The target was ribosomal protein S18-alanine N-acetyltransferase from an unclassified Polynucleobacter, possibly a single domain of it.

Target sequence: MSMQLADLDAVLAIESESHIHPWTRGNFSDSLAAAHWAYCIRPNLDQGKETPGTFLDSHALWAYCILYPAVDELHLLNITVAPKLRKLGLGARIMEAIEGVAAQQKMPRIILEVRATNEPAYALYKKLGYEQIGTRKGYYPANPETGTREDAIVMAKSIKLES

Starting minibinder sequence: MSLKERVGDFLFYFLLKGILRDIDEELEETSSEEVRELLREMREMVVSMIREYMRKLGPREVFAFMKKYMQ

Co-folded model of the target and the binder:
């Protein structure tokens, strides 16, 4: 489940298909060397045995995420779902799982950035109860369609920690 | 086991619980017996994986968290 250097070929294949300005191999390897929590989400594979017949490819990468546990906040740095699984609502389930982790780790807030033009991601975060708390002008490299740098919408959600 | 690894196991456990909820909702909504059979098979696999992660994480710790979170 923890992302390893050996996972990066599969991660980069999905990353390049998923983002206008994908993270580089260097960006991912820097996260692996840092105090970031980087995870690969794969179907059940810890046993080293293949189940005959009915499972999805047991080595397929479904999704990955990169989190940064700061003091009193969990930063979501990257979340990406394999293209063939996006129609299944897996992104929403991963976000719910991240919120569960934040609660379990007693982190009262999750923070993320999203491109102003990434309407599907913005809509998902709004539906999940994230609210805009700021804007970072020109945060993202230029969108190929517009030729201009793009702003980041900074969104946050408070996580209930008490009973 | 490191904190990062335990957090990863909790992440996957919570993800599987969400998927199970989706399966259970679709089981209530579908009228197709063929779809229902497939959903039952998927449900069995997901429940089995959840049980495996519960053993890994310690059922007492998981239960305590679920009691607080699921109020």
């Amino acid at each position: 489940m923890s992302m390893q250097l050996a996972d990066l070929d599969a991660v980069l294949a999905i990353e390049s298909e998923s983002h206008i300005h994908p993270w580089t191999r260097g960006n991912f390897s820097d996260s692996l060397a840092a105090a970031h929590w980087a995870y690969c989400i794969r179907p059940n594979l810890d046993q080293g045995k293949e189940t005959p017949g009915t499972f999805l490819d047991s080595h397929a990468l479904w999704a990955y995420c990169i989190l940064y546990p700061a003091v009193d906040e969990l930063h979501l740095l990257n979340i990406t779902v394999a293209p063939k699984l996006r129609k299944l609502g897996l992104g929403a389930r991963i976000m719910e799982a991240i919120e569960g982790v934040a609660a379990q780790q007693k982190m009262p807030r999750i923070i993320l950035e999203v491109r102003a033009t990434n309407e599907p991601a913005y809509a998902l975060y709004k539906k999940l109860g994230y609210e805009q708390i700021g804007t970072r002008k020109g945060y993202y490299p230029a969108n190929p369609e517009t030729g201009t740098r793009e702003d980041a919408i900074v969104m946050a959600k408070s996580i209930k920690l008490e009973s | 086991m490191s904190l990062k690894e335990r957090v990863g196991d909790f992440l996957f456990y919570f993800l599987l619980k969400g998927i199970l909820r989706d399966i259970d909702e679709e089981l209530e909504e579908t009228s197709s017996e063929e779809v229902r059979e497939l959903l039952r098979e998927m449900r069995e696999m997901v429940v089995s994986m959840i049980r495996e992660y519960m053993r890994k994480l310690g059922p007492r710790e998981v239960f305590a968290f679920m009691k607080k979170y699921m109020q």

All structures and binding outcomes reported here were computed, and none was measured.

The first candidate carried Leu3→Arg in the binder's first helix. For predicted binding, the swap was neutral. Arginine kept leucine's contact with the target's Trp37 and added a hydrogen bond to the target's Gln105. Such a bond may bring little net gain when both partners could otherwise bond to water. The starting design remained the reference, the best design so far.

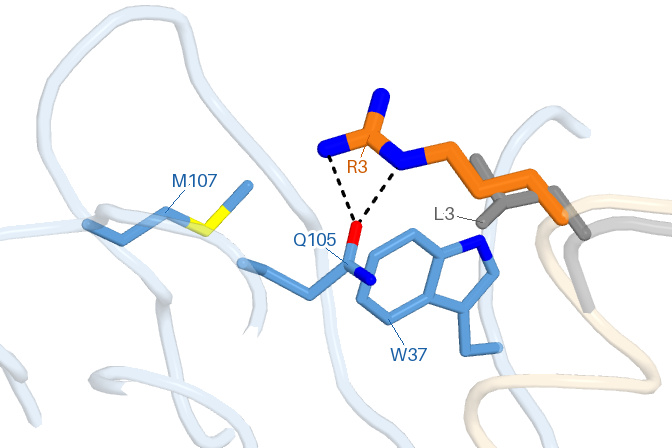
Leu3→Arg near the target's Trp37, Gln105 and Met107, with the old side chain in gray, the new one in orange and target residues in blue. In every panel, a dashed line is a polar contact in that particular model; a bond that most other predictions lack is treated as absent in the text.

After Glu52→Leu, in the second helix, modelled binding moved neither up nor down. The glutamate had only grazed the target's Asn44 and Gln47, and leucine grazed Gln47 alone. The position appeared too peripheral for a greasy side chain to bury much surface, and the swap was dropped.

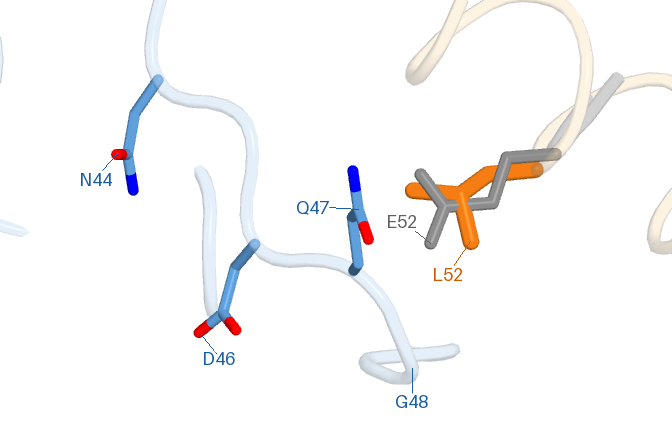
Glu52→Leu beside the target's Asn44, Asp46, Gln47 and Gly48.

The binder with Phe10→Tyr, in the first helix, was predicted to be a hit comparable to the reference. Either ring rested against the target's Gln104, and the added hydroxyl found no hydrogen-bond partner on the target. Elsewhere, the binder's Asp22 and Phe65 lost packing contacts. The reference was unchanged.

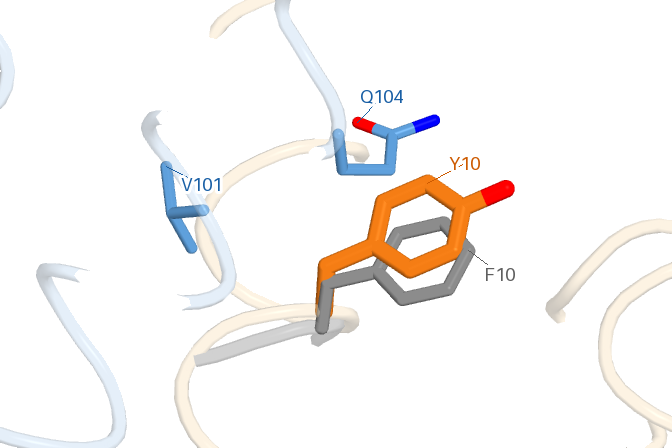
Phe10→Tyr with the target's Val101 and Gln104.

As far as computed binding went, Leu3→Gln was neutral and was not retained. Like arginine, glutamine lay against the target's Trp37 and hydrogen-bonded to its Gln105. This site thus seemed to accept nonpolar, charged and uncharged polar side chains alike, perhaps because each offered some aliphatic surface to the indole ring.

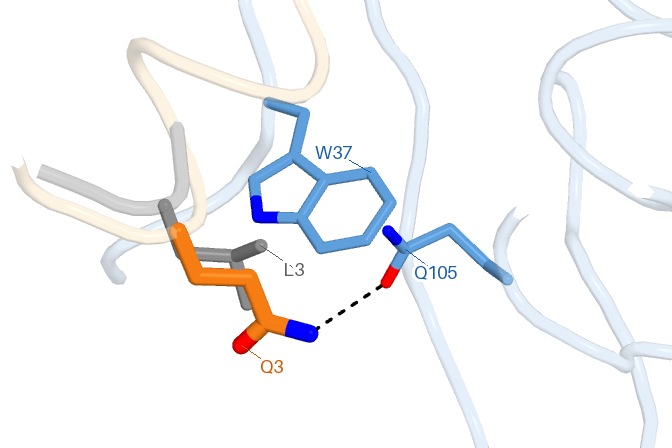
Leu3→Gln with the target's Trp37 and Gln105.

With Leu16→Phe, in the first helix, predicted binding moved upward. Leucine had made no consistent target contact, and phenylalanine only brushed the target's Arg42 and Trp62. Its neighbours, however, gained contacts: the binder's Phe12 with the target's Tyr39 and Cys40, and the binder's Ile19 with the target's Leu90. The larger ring may therefore have helped indirectly, by seating the helix more closely. This candidate became the reference.

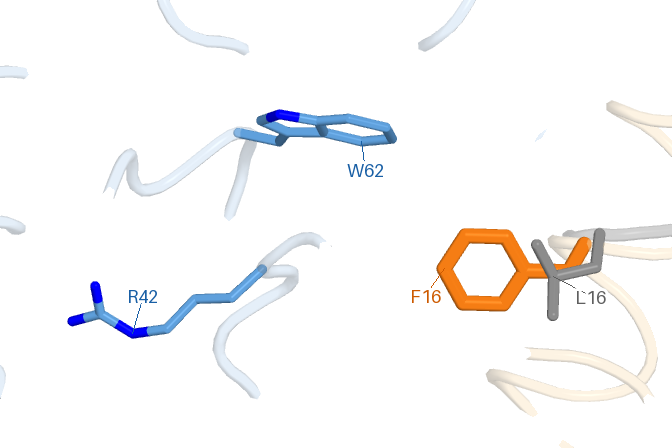
Leu16→Phe near the target's Arg42 and Trp62.

Phe10→Tyr was then tested alongside Phe16 and gave a stronger predicted hit than the reference. The ring again lay against the target's Gln104, while the binder's Met45 lost contact with the target's Trp62. These contacts did not explain the gain. Since the same swap had been neutral earlier, its value may have depended on the surrounding sequence. Tyr10 was carried forward.

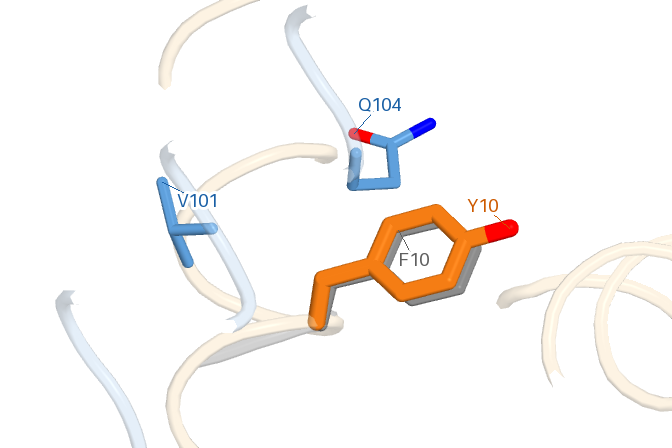
Phe10→Tyr in the Phe16 background, with the target's Val101 and Gln104.

In terms of modelled binding, Glu44→Gln in the second helix was neutral. Neither side chain held a lasting contact with the target, so the charge removed had presumably mattered little. The binder's adjacent Met45 picked up the target's Leu56 without apparent benefit, and the reference stood.

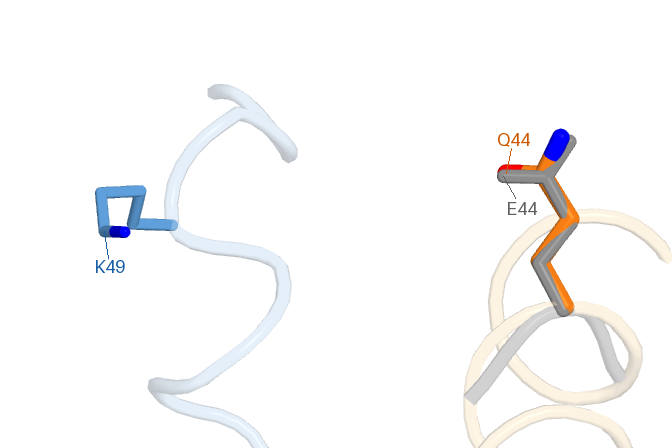
Glu44→Gln near the target's Lys49.

After the combined swaps Leu11→Arg, Phe12→Tyr and Ser48→Asn, predicted binding moved sharply downward, and the binder could no longer be placed reliably. Leu11 had sat in a hydrophobic patch formed by the target's Tyr39, Ala97, Ile98 and Val101. Phe12 had touched the target's Met1 and Ile41, and Ser48 had merely skimmed its Gln47. Forcing a charged arginine into the patch was the likeliest cause, although no swap was tested alone. All three were discarded.

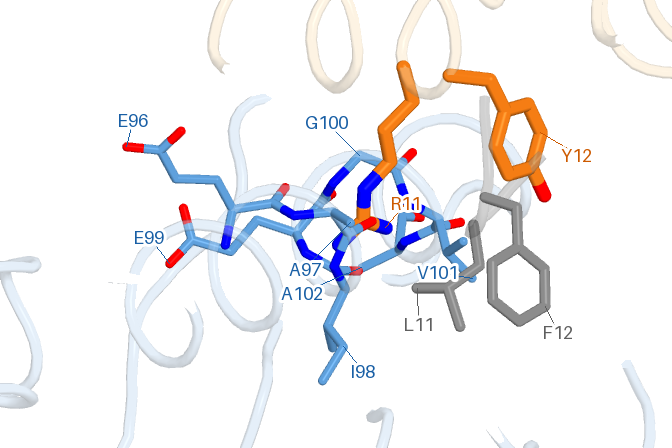
Leu11→Arg and Phe12→Tyr, with the variant laid onto the earlier design's pose, beside the target's Glu96 to Ala102.

The binder with Tyr69→Phe, in the third helix, was a much weaker predicted hit and was set aside. Tyrosine had lain against the target's Gly100 and Ala103, whereas phenylalanine made no stable contact. The binder's Phe14 also lost the target's Val101, while its second helix gained contacts with the target's Thr54, Phe55 and Leu56. This pattern suggested a shifted pose, though it did not show why removing a hydroxyl should cause one.

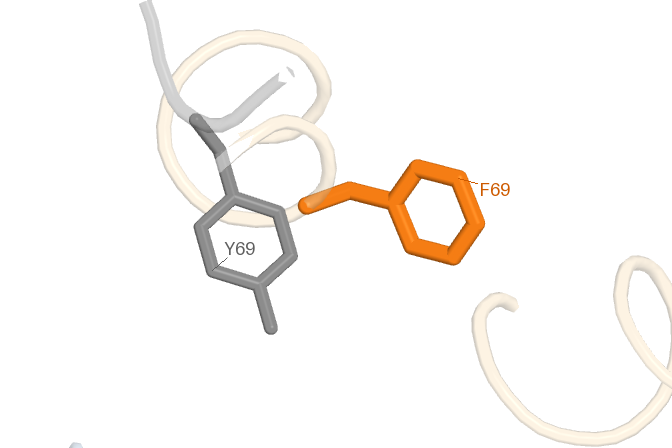
Tyr69→Phe, with the old binder laid onto the new pose and no target residue close enough to be drawn.

For predicted binding, Leu15→His in the first helix was severely detrimental. Leucine had nestled among the target's Ile41, Arg93 and Ile94, and with histidine no trustworthy pose was found. A flat, polar imidazole was probably a poor substitute for a branched hydrocarbon between the isoleucines and the arginine's aliphatic stem. Leu15 was kept.

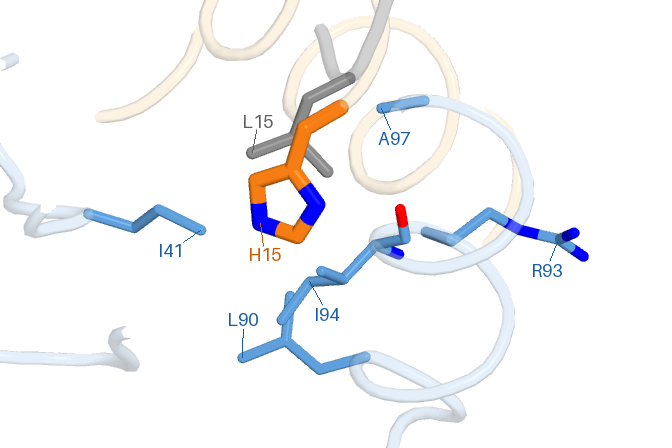
Leu15→His with the target's Ile41, Leu90, Arg93, Ile94 and Ala97.

Following Lys68→Arg, in the third helix, computed binding stayed level. Lysine had lightly touched Glu162 and Ser163 at the target's C-terminus, and arginine made fuller contact with Glu162 without forming a salt bridge. The swap conserved the positive charge beside a probably mobile chain end, which may explain its lack of effect. It was not adopted at this stage.

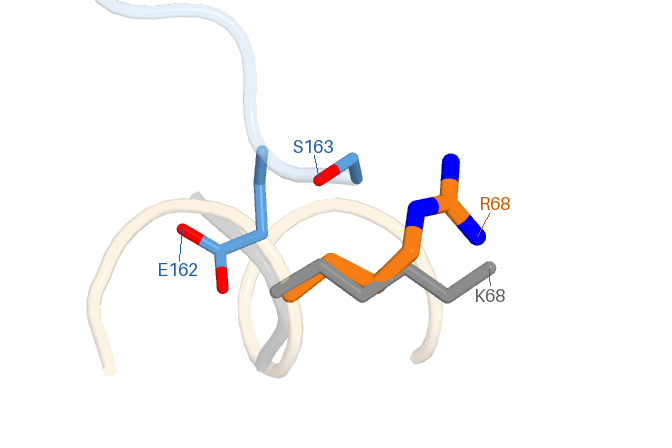
Lys68→Arg with the target's Glu162 and Ser163.

The candidate combining Gly8→Phe, Ile19→Trp and Tyr69→Phe was predicted to be a far weaker hit. The binder's Gly8 had made a backbone hydrogen bond to the target's Tyr39. Phenylalanine contacted that residue instead, and the backbone bond from the binder's Lys4 to Tyr39 also disappeared, suggesting that the added bulk pushed the helix off the target's strand. Trp19 exchanged isoleucine's contact with the target's Arg93 for its Trp62, Leu90 and the Leu88 backbone, while Phe69 moved to the target's Gln104. Because Tyr69→Phe had been very damaging alone, the loss could not be assigned to the other swaps. None was kept.

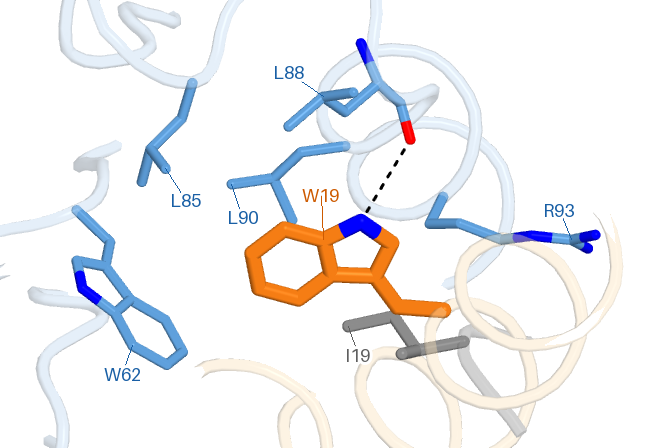
Ile19→Trp with the target's Trp62, Leu85, Leu88, Leu90 and Arg93.

As far as modelled binding was concerned, Phe65→Tyr in the third helix was detrimental. Phenylalanine had covered the target's Ala103 and Gln104. Tyrosine kept Gln104 but left Ala103 for Gly100, hydrogen-bonding to its backbone, and the binder's Lys68 came near the like-charged Lys106 of the target. The new bond apparently did not offset the altered packing and possible repulsion, and Phe65 stayed.

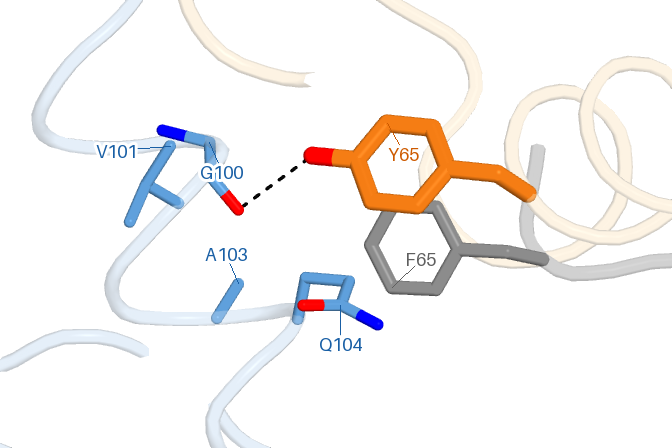
Phe65→Tyr with the target's Gly100, Val101, Ala103 and Gln104.

With Glu5→Asp, Tyr10→Glu and Met49→Val together, predicted binding fell steeply. Asp5 turned a glancing contact with the target's Ser2 into a hydrogen bond, Glu10 still touched the target's Gln104, and Val49 met the target's Pro43 rather than Asn44. In the binder's third helix, Phe65 lost the target's Gln104 and Tyr69 lost its Ala103. Replacing the ring at position 10 with a charge may have loosened this aromatic cluster, but the effects could not be separated. The reference was retained.

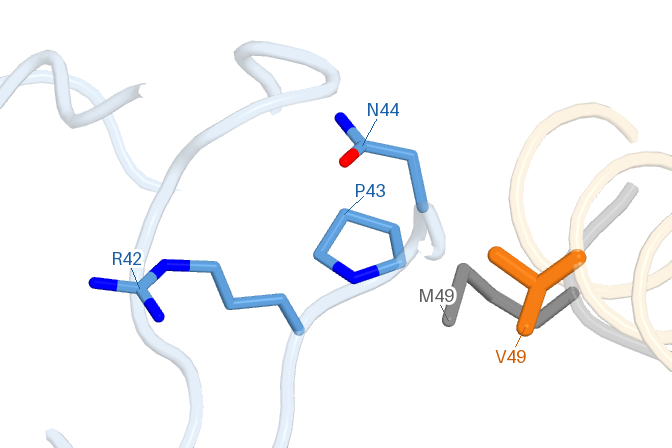
Met49→Val, with the old binder laid onto the new pose, near the target's Arg42, Pro43 and Asn44.

The binder bearing Asp22→Tyr, Glu41→Ile and Met49→Thr was a weaker predicted hit than the reference. Asp22, in the first helix, had formed a salt bridge with the target's Arg93, whereas tyrosine leaned on the target's Leu88. Ile41 reached the target's Thr51 from a previously unengaged position, and Thr49 touched the target's Pro43 and bonded to its Asn44 backbone. The lost ion pair plausibly outweighed these additions, although the swaps were confounded. The candidate was dropped.

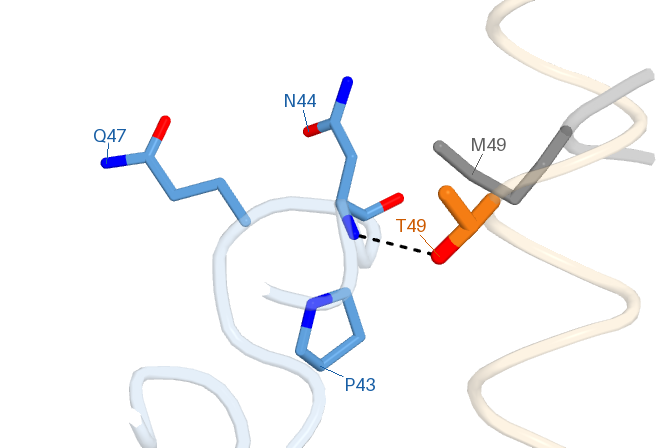
Met49→Thr with the target's Pro43, Asn44 and Gln47.

For computed binding, Asp22→Trp alone was detrimental and was likewise dropped. Tryptophan, like tyrosine, gave up the salt bridge to the target's Arg93 for contact with its Leu88. This single swap supported the inference that a negative charge served better here than an aromatic ring, especially as the binder's positive Arg21 also lay near Arg93.

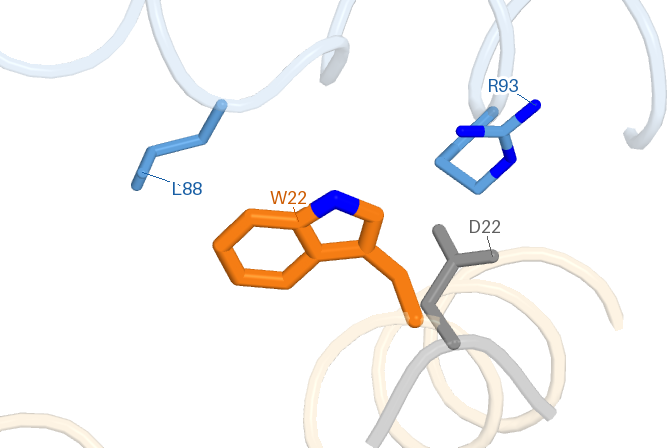
Asp22→Trp with the target's Leu88 and Arg93.

After Met49→Glu, in the second helix, modelled binding rose above that of the reference. Methionine had rested on the target's Asn44, which glutamate only just reached, so direct contacts did not account for the gain. A charged side chain may simply have suited this loop-facing edge better than a greasy one. The candidate became the new reference.

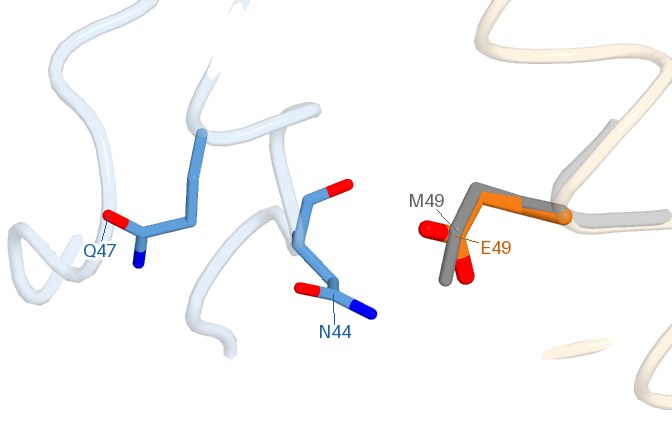
Met49→Glu with the target's Asn44 and Gln47.

The candidate with Leu3→Arg, Phe12→His and Lys68→Arg was predicted to be a stronger hit, and all three swaps were carried forward. Phe12 had made packing contacts with the target's Met1, Tyr39, Cys40 and Ile41, whereas histidine hydrogen-bonded to the backbone of Met1 and Cys40. Arg3 again touched the target's Trp37 and bonded to its Gln105, and Arg68 kept lysine's contact with its Glu162. Both arginines had been neutral in earlier backgrounds, which pointed toward His12 and its fit to the polar backbone, but that swap was never isolated.

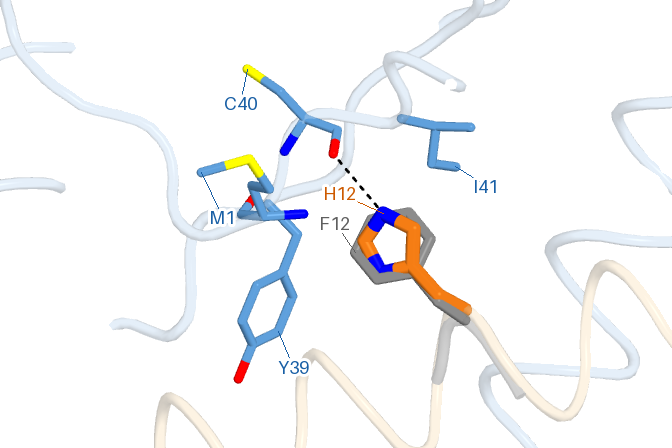
Phe12→His with the target's Met1, Tyr39, Cys40 and Ile41.

As far as predicted binding went, Met42→Phe in the second helix was neutral. Methionine had had no persistent target contact, while phenylalanine met the target's Phe55 and Trp62. Despite the chemical match among these rings, the added packing brought no evident benefit, and the swap was not kept.

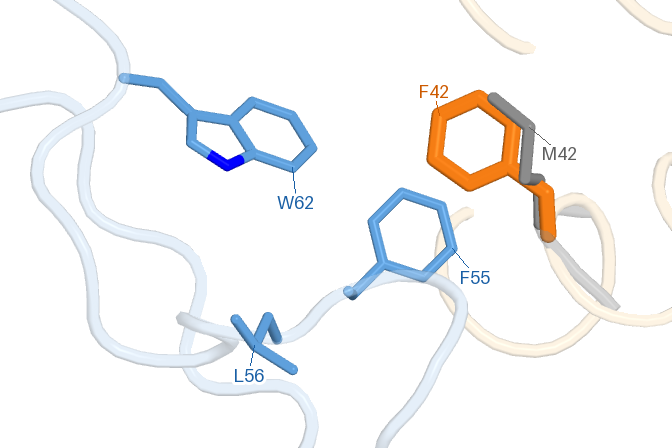
Met42→Phe with the target's Phe55, Leu56 and Trp62.

The best design overall therefore carried Leu3→Arg, Phe10→Tyr, Phe12→His, Leu16→Phe, Met49→Glu and Lys68→Arg. It was predicted to bind far better than the starting design, with a confidently modelled interface. In this complex, the binder's Phe16 and Glu49 both contacted the target's Pro43, and Glu49 hydrogen-bonded to the backbone of the target's Asn44.

Final sequence: MSRKERVGDYLHYFLFKGILRDIDEELEETSSEEVRELLREMREMVVSEIREYMRKLGPREVFAFMKRYMQ

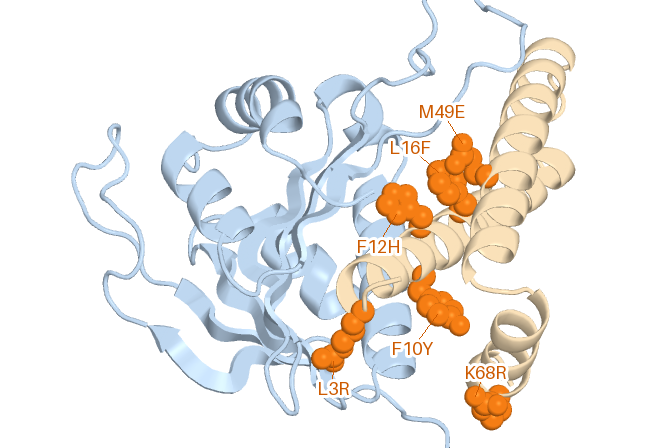
The whole final complex, with the target in pale blue, the binder in pale orange and the side chains that differ from the start as orange spheres.

Taken together, the predictions favored a binder whose first helix laid hydrophobic side chains between the target's Trp37–Ile41 strand and its Leu90–Gln105 helix. The binder's Val7, Leu11, Phe14, Leu15 and Ile19 formed this core. Around it, the favored arrangement had a glycine at binder position 8, close to the target's Tyr39, a histidine at 12 bonded to the target's backbone, a phenylalanine at 16, and an aspartate at 22 paired with the target's Arg93. The binder's Tyr10, Phe65 and Tyr69 covered the target's Gly100, Ala103 and Gln104, where even adding or removing a hydroxyl could matter. Glutamate was preferred to methionine at binder position 49, while positions 3, 42, 44, 52 and 68 tolerated the swaps tried.

The predictions disfavored histidine at binder position 15, loss of the acid at 22, tyrosine at 65 and phenylalanine at 69. Less certainly, because these swaps came only in combinations, they also argued against charge at 10 or 11 and added bulk at 8 or 19. New hydrogen bonds or peripheral packing did not reliably improve predicted binding, and the largest losses accompanied disturbance of the hydrophobic core or the neighbouring aromatic cluster.